User: The target is a putative mismatch repair protein, possibly just one domain of it: MEGYYEIKDKHPDYLLIFRKADFCEMYANDAAIASKVLNIDIRKQTHGHGQTLLMIRFPCNELDNHLTKLIRSGIRVALCE

The starting binder is a nanobody: EVQLVESGGGLVQPGGSLRLSCAASGFPIILPYSSWVRQAPGKGLEWVATISYLGTYIDYVDSVKGRFTISRDNAKKSLYLQMNSLRAEDTAVYYCARGDYFGGGLDYRGQGTLVTVSS

A model of the two together, with the target as the first chain:
């Protein structure tokens, strides 16, 4: 999740979705929020520099459906590559 | 830091076609919905079209249905509006916007590109 905190600092009011090839990932508090809204199981994963973060992961072909749910819940969402 | 740049406007005769482009710069992020809005001389903003991130949702204002096509290229972070069968009432400054008409609001609007449809 390189760059997550840098982007989050610049856009703290957006919930961030990262596109990783055919899957999308969300981290930290964003993952916790989205896990509840989307009903996707949260997990712990180790990323670069040995950090362990909460995350969710889902196929990117589900993005439009998930984006609709998040936005209708009043959440501002941004996608990152 | 975030900038949207519209291009492709110009003077065109009725019945003609134009293709508008919108490029985002300064973004590490892409918003889930992208829209075109326009402002005719002396009028307020009118929503024209919206497209979802994957393109599974596309909608247009009734006055342009069948004549305009919105599209996006997520790899190029670009938004497009193909405008065919142009009419005098399509004369406006066209802006791309991030966000949607439904509930996300319309965030980030560029300087716009002028489309003039005149004989």
């Amino acid at each position: 999740m390189e760059g997550y905190y840098e982007i989050k600092d610049k856009h703290p009011d957006y919930l961030l979705i990262f596109r990783k090839a055919d899957f999308c990932e969300m981290y930290a508090n964003d993952a916790a929020i989205a896990s509840k809204v989307l009903n996707i199981d949260i997990r712990k994963q180790t990323h670069g520099h040995g950090q362990t973060l909460l995350m969710i992961r889902f196929p990117c072909n589900e993005l439009d459906n998930h984006l609709t749910k998040l936005i209708r819940s009043g959440i501002r969402v941004a996608l990152c590559e | 830091e975030v900038q949207l740049v519209e291009s492709g406007g110009g003077l065109v005769q009725p019945g003609g076609s134009l293709r508008l482009s919108c490029a985002a710069s300064g973004f590490p992020i892409i918003l889930p919905y992208s829209s075109w809005v326009r402002q005719a001389p002396g009028k307020g903003l009118e929503w024209v079209a919206t497209i979802s991130y994957l393109g599974t949702y596309i909608d247009y204002v009734d006055s342009v249905k069948g004549r305009f096509t919105i599209s996006r290229d997520n790899a190029k972070k670009s938004l497009y509006l193909q405008m065919n069968s142009l009419r005098a009432e399509d004369t406006a400054v066209y802006y791309c916007a991030r966000g949607d008409y439904f509930g996300g609001g319309l965030d980030y609007r560029g300087q716009g590109t002028l489309v003039t449809v005149s004989s």

How does it sit?

Reply: With each chain numbered sequentially, CDR1 lies over target His11, Tyr14 and Ala78 and reaches the helix bearing Leu67 and Ile71. Binder Ile30 pairs backbones with target Leu79. CDR2 gathers around target Asp64, while Asp107 in CDR3 meets target Tyr14 and Arg76. All structures and binding changes here are computed, with no measurement to confirm them.

User: What does Tyr108→Phe do in the binder?

Reply: Tyr108 only grazes target His11 and Tyr14. The variant comes out level in the prediction and is not kept. Phe108 makes no lasting contact, suggesting the hydroxyl matters little.

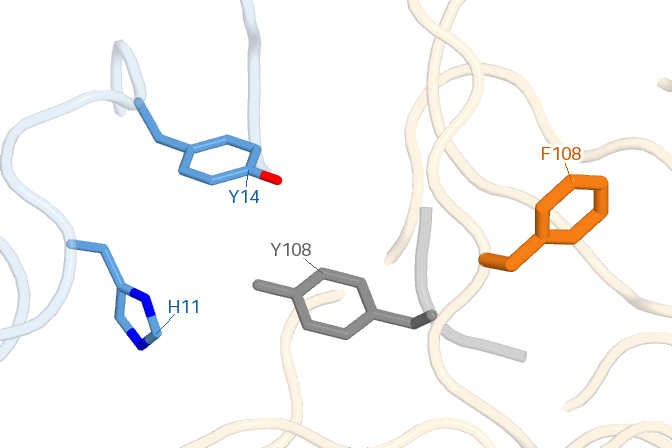
Tyr108→Phe, with the old side chain gray, the new one orange, and target His11 and Tyr14 blue. Throughout, dashed lines are the polar contacts of just the one model drawn; the text goes by what most predictions agree on, which may be fewer bonds.

User: And Thr56→Ser with Gly99→Asp?

Reply: Thr56 hydrogen-bonds to target Asp64 through backbone and side chain; Gly99 has no regular partner. The pair comes out ahead in the prediction and becomes the incumbent, the design to build on. Ser56 keeps both bonds, and Asp99 stays unengaged. Binder Asp100 gains a hydrogen bond to target Tyr14 and binder Phe102 reaches target Gly74, though binder Asp107 loses its salt bridge. CDR3 may settle better, but neither replacement can be credited alone.

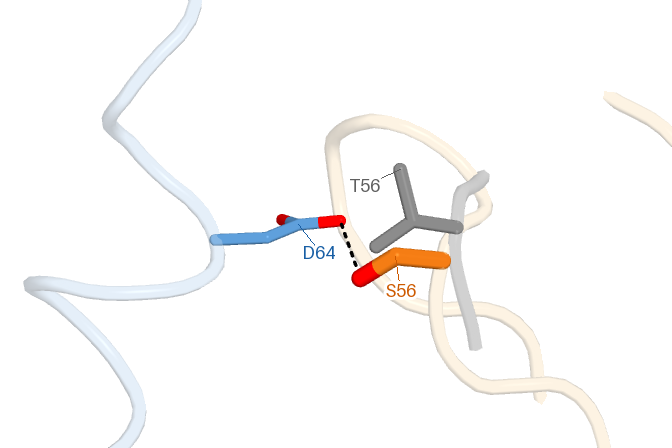
Thr56→Ser beside target Asp64.

User: What about Asp100→Gly?

Reply: Asp100 hydrogen-bonds to target Tyr14 and forms a salt bridge with Arg76. The variant is predicted to bind more weakly and is dropped. No reliable pose emerges, but losing the carboxylate plausibly costs both interactions.

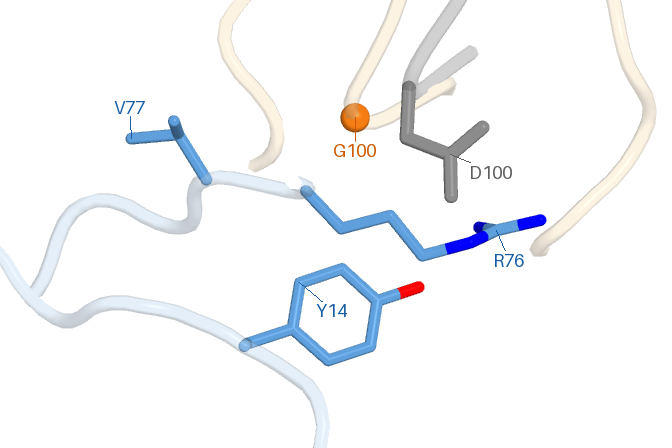
Asp100→Gly near target Tyr14, Arg76 and Val77.

User: How does Ser52→Val fare?

Reply: Ser52, in CDR2, hydrogen-bonds to target Asp64. Valine comes out behind in the prediction, so serine stays. The pose is uncertain, though a side chain without a hydroxyl cannot supply that bond.

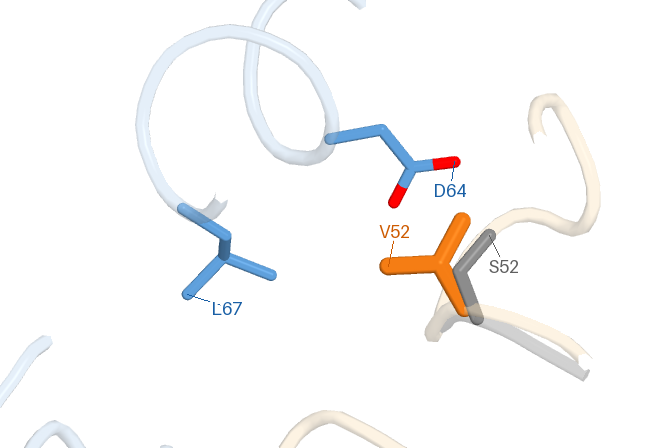
Ser52→Val beside target Asp64 and Leu67.

User: What happens with Ile29→Trp and Ser56→Tyr?

Reply: Ile29 rests against target His11 and Ala78, and Ser56 bonds to target Asp64. The prediction puts this variant behind the incumbent. Trp29 touches target Tyr14 and Ala78, while binder Leu31 and Asp100 lose hold of that tyrosine. Tyr56 keeps the backbone bond but lacks the side-chain one. Either disruption could be responsible.

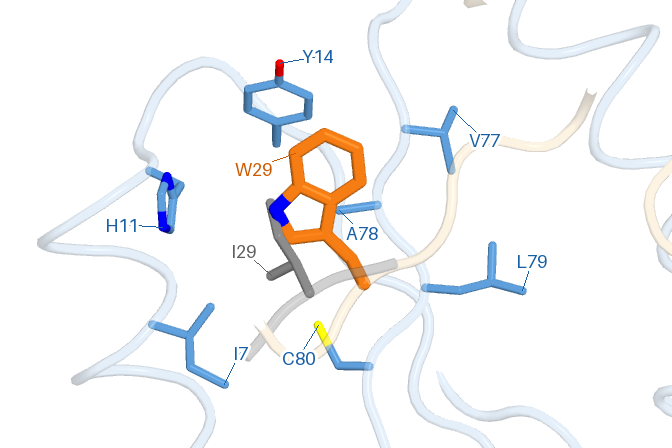
Ile29→Trp among target His11, Tyr14, Ala78 and their neighbours.

User: And Pro32→Leu?

Reply: Pro32 nestles against target Leu67, Ile71 and Val77. With leucine the nanobody is predicted to bind more weakly, so proline remains. Leu32 reaches only Ile71 of those three, the pose shifts, and the backbone bond to target Leu79 disappears. Proline's compact, rigid ring probably holds CDR1 in register.

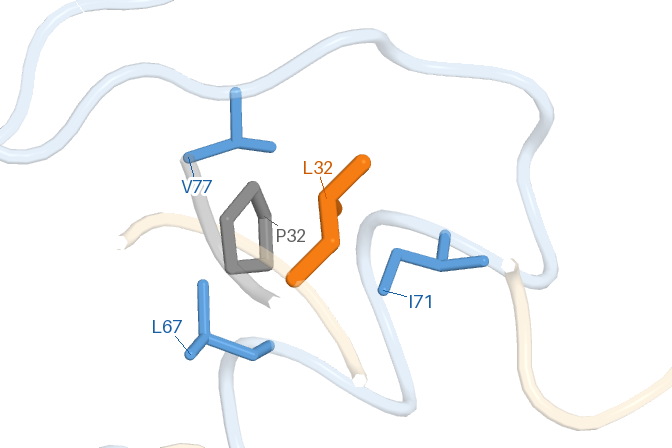
Pro32→Leu beside target Leu67, Ile71 and Val77.

User: What does Asp100→Ser do?

Reply: The aspartate engages target Tyr14 and Arg76. Serine comes out behind in the prediction and is discarded. It merely touches the arginine, and although binder Asp107 takes over both polar interactions, binder Phe102 leaves target Ile71, Gly74 and Ile75. Taken with the glycine result, this suggests the carboxylate helps position CDR3.

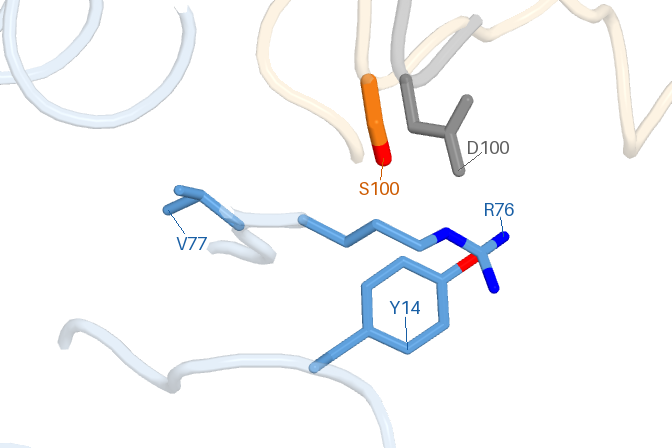
Asp100→Ser near target Tyr14, Arg76 and Val77.

User: How about Ile29→Gly with Tyr53→Val?

Reply: Ile29 contacts target His11 and Ala78. Tyr53 hydrogen-bonds to target Arg19, lies against Leu63 and Leu79, and bonds to Asp64 through its backbone. The variant is predicted to bind far more weakly than the incumbent. It has no dependable pose; both replacements remove hydrophobic surface, and their shares cannot be separated.

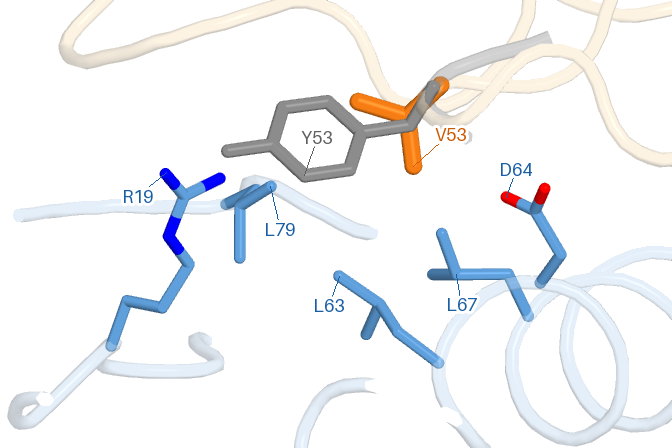
Tyr53→Val among target Arg19, Leu63, Asp64 and Leu79.

User: And Gly105→Tyr?

Reply: Gly105, in CDR3, just brushes target Tyr14. The variant is predicted to bind more tightly and becomes the incumbent. Tyr105 has no persistent target partner, so the contacts do not explain the gain.

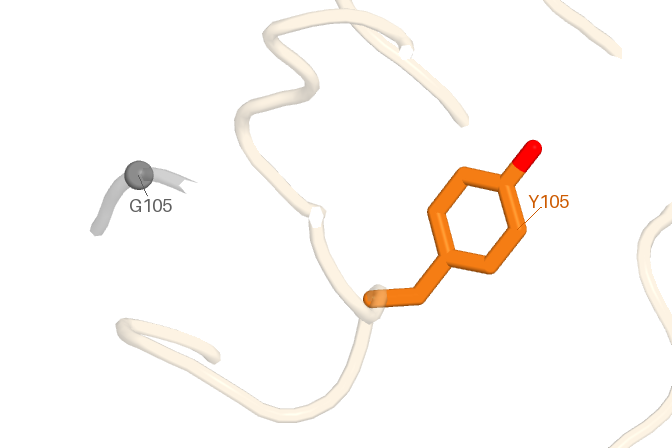
Gly105→Tyr, with the old binder laid onto the new pose and no target residue close enough to draw.

User: What about Tyr53→Asn with Tyr101→Trp?

Reply: Tyr53 spans target Arg19, Leu63 and Leu79, while Tyr101 leans on target Ile71. This pair falls far behind in the prediction and is dropped. No trustworthy pose is available. Asparagine may be too short and polar to stand in for the ring, but the tryptophan could also contribute.

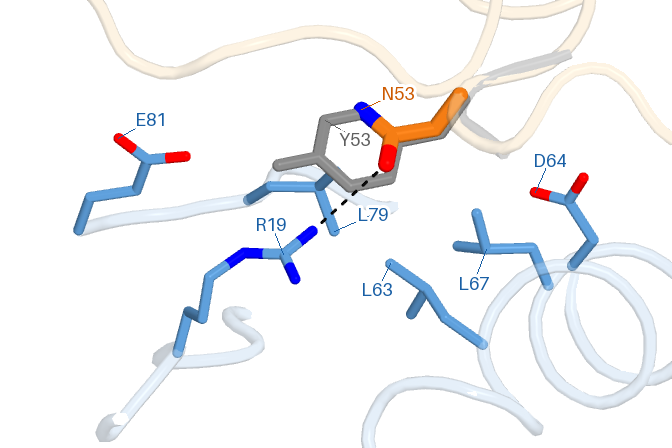
Tyr53→Asn among target Arg19, Leu63, Asp64 and Leu79.

User: How does Gly103→Asp fare?

Reply: Gly103 has no stable contact with the target. Aspartate comes out behind in the prediction, so glycine stays. Asp103 finds no partner either. Target Glu81 trades a salt bridge with binder Lys77 for a hydrogen bond with binder Tyr53, and binder Phe102 leaves target Ile71. The cost may be indirect, through loop shape.

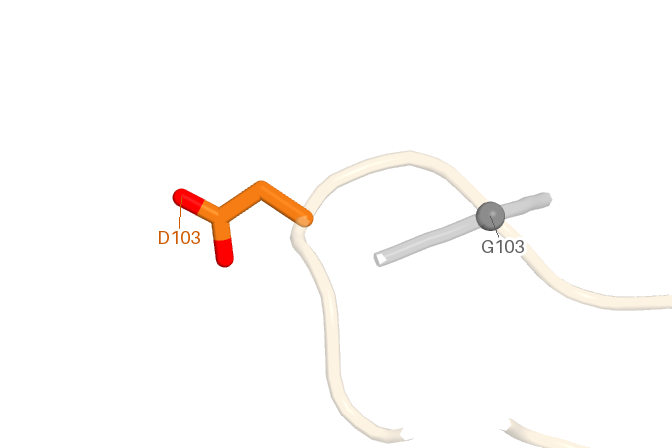
Gly103→Asp, with the old binder overlaid on the new pose and no target residue near enough to show.

User: And Ile30→His with Tyr53→Trp?

Reply: Besides its backbone bond, Ile30 touches target Leu79 and Glu81; Tyr53 bonds to target Arg19. The variant is predicted to bind far more weakly and is set aside. His30 loses the glutamate contact, Trp53 touches the arginine without a hydrogen bond, and binder Pro32 parts from target Ile71 and Val77. Binder Lys77 also loses its salt bridge. Either replacement might contribute.

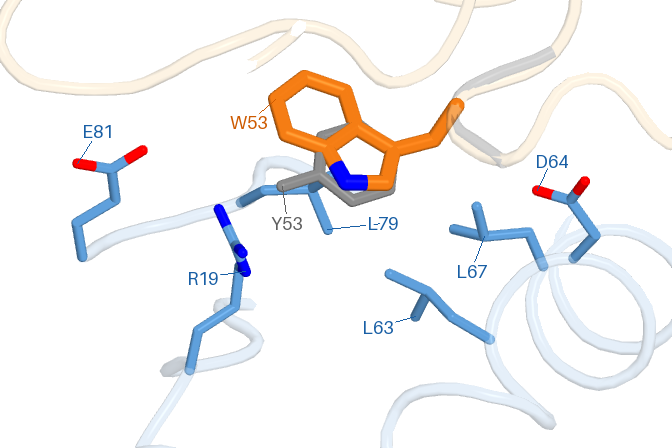
Tyr53→Trp near target Arg19, Leu63, Leu79 and Glu81.

User: What happens with Pro28→Ile and Phe102→Thr?

Reply: Pro28 skims target His11, Leu79 and Cys80, whereas Phe102 covers target Ile71, Gly74, Ile75 and Arg76. In the prediction the pair comes out behind the incumbent. Ile28 reaches target Ile7, but Thr102 retains only a faint touch on target Arg76. Losing the aromatic cover is a plausible cause, though it is not isolated.

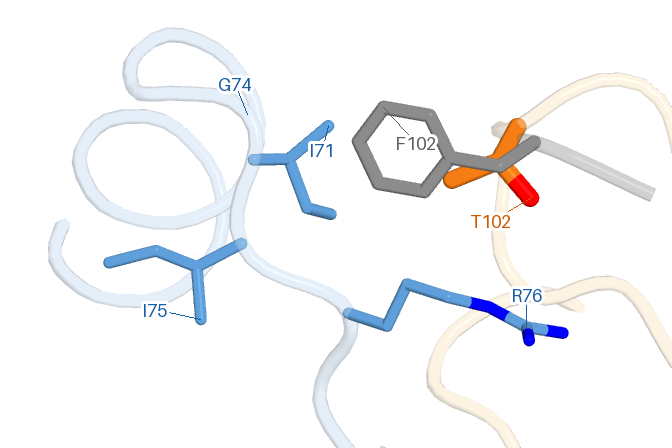
Phe102→Thr beside target Ile71, Gly74, Ile75 and Arg76.

User: How about Pro32→His with Ser56→Lys?

Reply: Pro32 sits on target Leu67, Ile71 and Val77, and Ser56 bonds to target Asp64. The prediction places this variant far behind the incumbent, with no convincing pose. Histidine may suit the hydrophobic patch poorly, and lysine, despite its complementary charge, may not replace a short hydroxyl side chain.

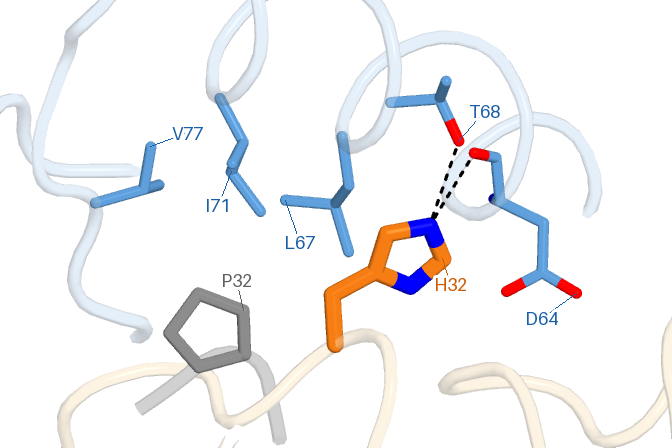
Pro32→His near target Leu67, Thr68, Ile71 and Val77.

User: And Ile30→Met with Phe102→Trp?

Reply: Ile30 lies against target Leu79 and Glu81, and Phe102 against target Ile71 and the Gly74 to Arg76 loop. The pair is predicted to bind more weakly and is not kept. Met30 preserves the backbone bond but loses the packing, while Trp102 misses target Ile75. Shape seems to matter beyond hydrophobicity, at one site or both.

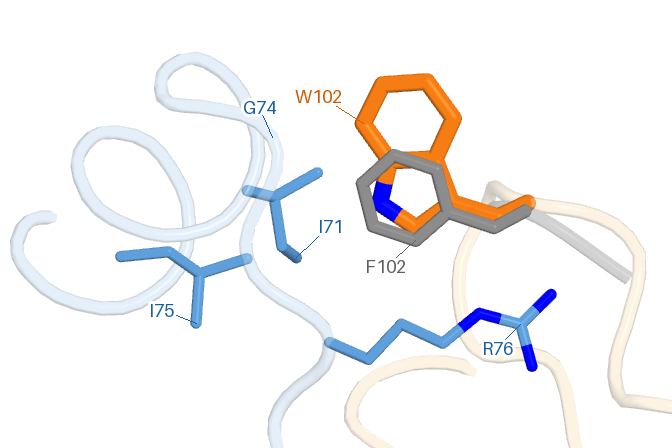
Phe102→Trp beside target Ile71, Gly74, Ile75 and Arg76.

User: What does Tyr53→Trp do alone?

Reply: Tyr53 bonds to target Arg19 and rests on Leu63 and Leu79. Tryptophan comes out far behind in the prediction, so tyrosine stays. Trp53 touches all three but loses the arginine hydrogen bond, and binder Pro32 again leaves target Ile71 and Val77. The larger ring may pry CDR1 away, which could account for the earlier result with His30.

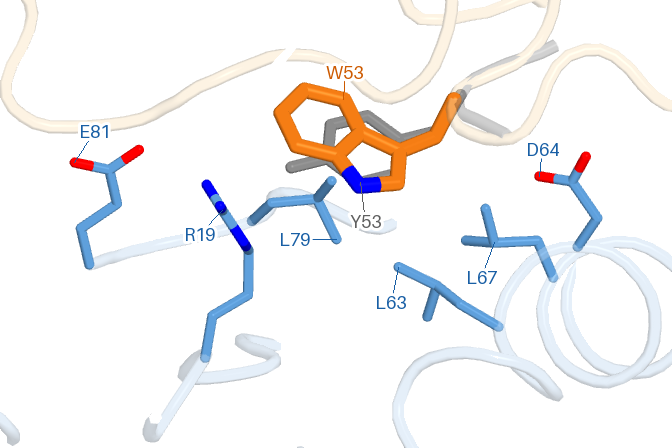
Tyr53→Trp among target Arg19, Leu63, Leu67 and Leu79.

User: What about Leu54→Asn?

Reply: Leu54 presses against target Asn61, Leu63 and Asp64. The variant is predicted to bind far more weakly and is dropped. Asn54 keeps its hold on target Asp64 and adds a hydrogen bond to the backbone of target Cys60, but loses the other two contacts. One new bond probably cannot repay the lost packing and the cost of stripping water from an amide.

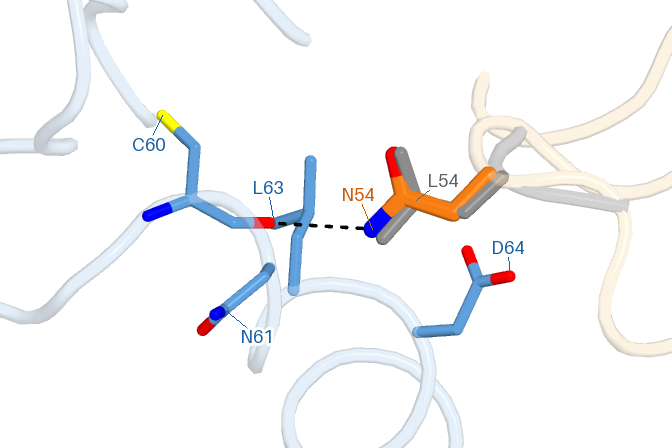
Leu54→Asn beside target Cys60, Asn61, Leu63 and Asp64.

User: And Tyr101→Gly?

Reply: Tyr101 leans on target Ile71. Glycine comes out far ahead in the prediction, giving a new incumbent. Gly101 hardly reaches that isoleucine, and binder Asp100 loses its hydrogen bond to target Tyr14, so the contacts do not explain the gain. Glycine might relieve crowding or strain in CDR3.

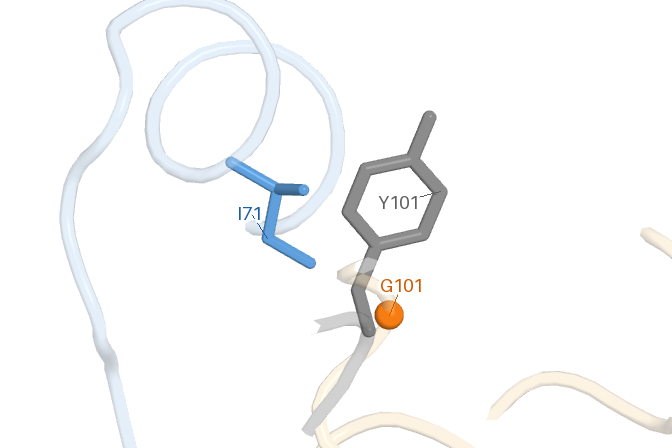
Tyr101→Gly beside target Ile71.

User: Which design is best overall?

Reply: The one carrying Thr56→Ser, Gly99→Asp, Tyr101→Gly and Gly105→Tyr, which has a confidently modelled interface and is predicted to bind far more tightly than the start.

Its sequence is: EVQLVESGGGLVQPGGSLRLSCAASGFPIILPYSSWVRQAPGKGLEWVATISYLGSYIDYVDSVKGRFTISRDNAKKSLYLQMNSLRAEDTAVYYCARDDGFGGYLDYRGQGTLVTVSS

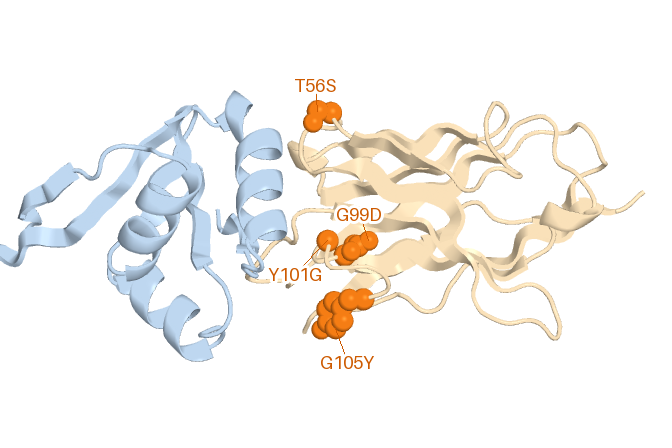
The whole final complex, with the target pale blue, the binder pale orange, and side chains that differ from the start as orange spheres.

User: What does this target want from a binder?

Reply: In CDR1, the predictions favor closely fitted hydrophobic residues: Pro32 on target Leu67, Ile71 and Val77, Ile29 on target Ala78, and Ile30 pairing backbones with target Leu79. In CDR2, they favor small hydroxyl side chains at 52 and 56 around target Asp64, Tyr53 bonding to target Arg19, and Leu54 against the helix. In CDR3, they favor Asp100 opposite target Arg76 and Phe102 over the adjoining loop. The evidence for binder positions 29, 30, 56 and 102 comes only from paired replacements.

They also favor glycine at binder 101 and 103 and tyrosine at 105, though these make little or no contact. They argue against enlarging Pro32, removing the Ser52 hydroxyl or the Asp100 charge, and especially against swapping out Tyr53 or putting a polar amide in place of Leu54.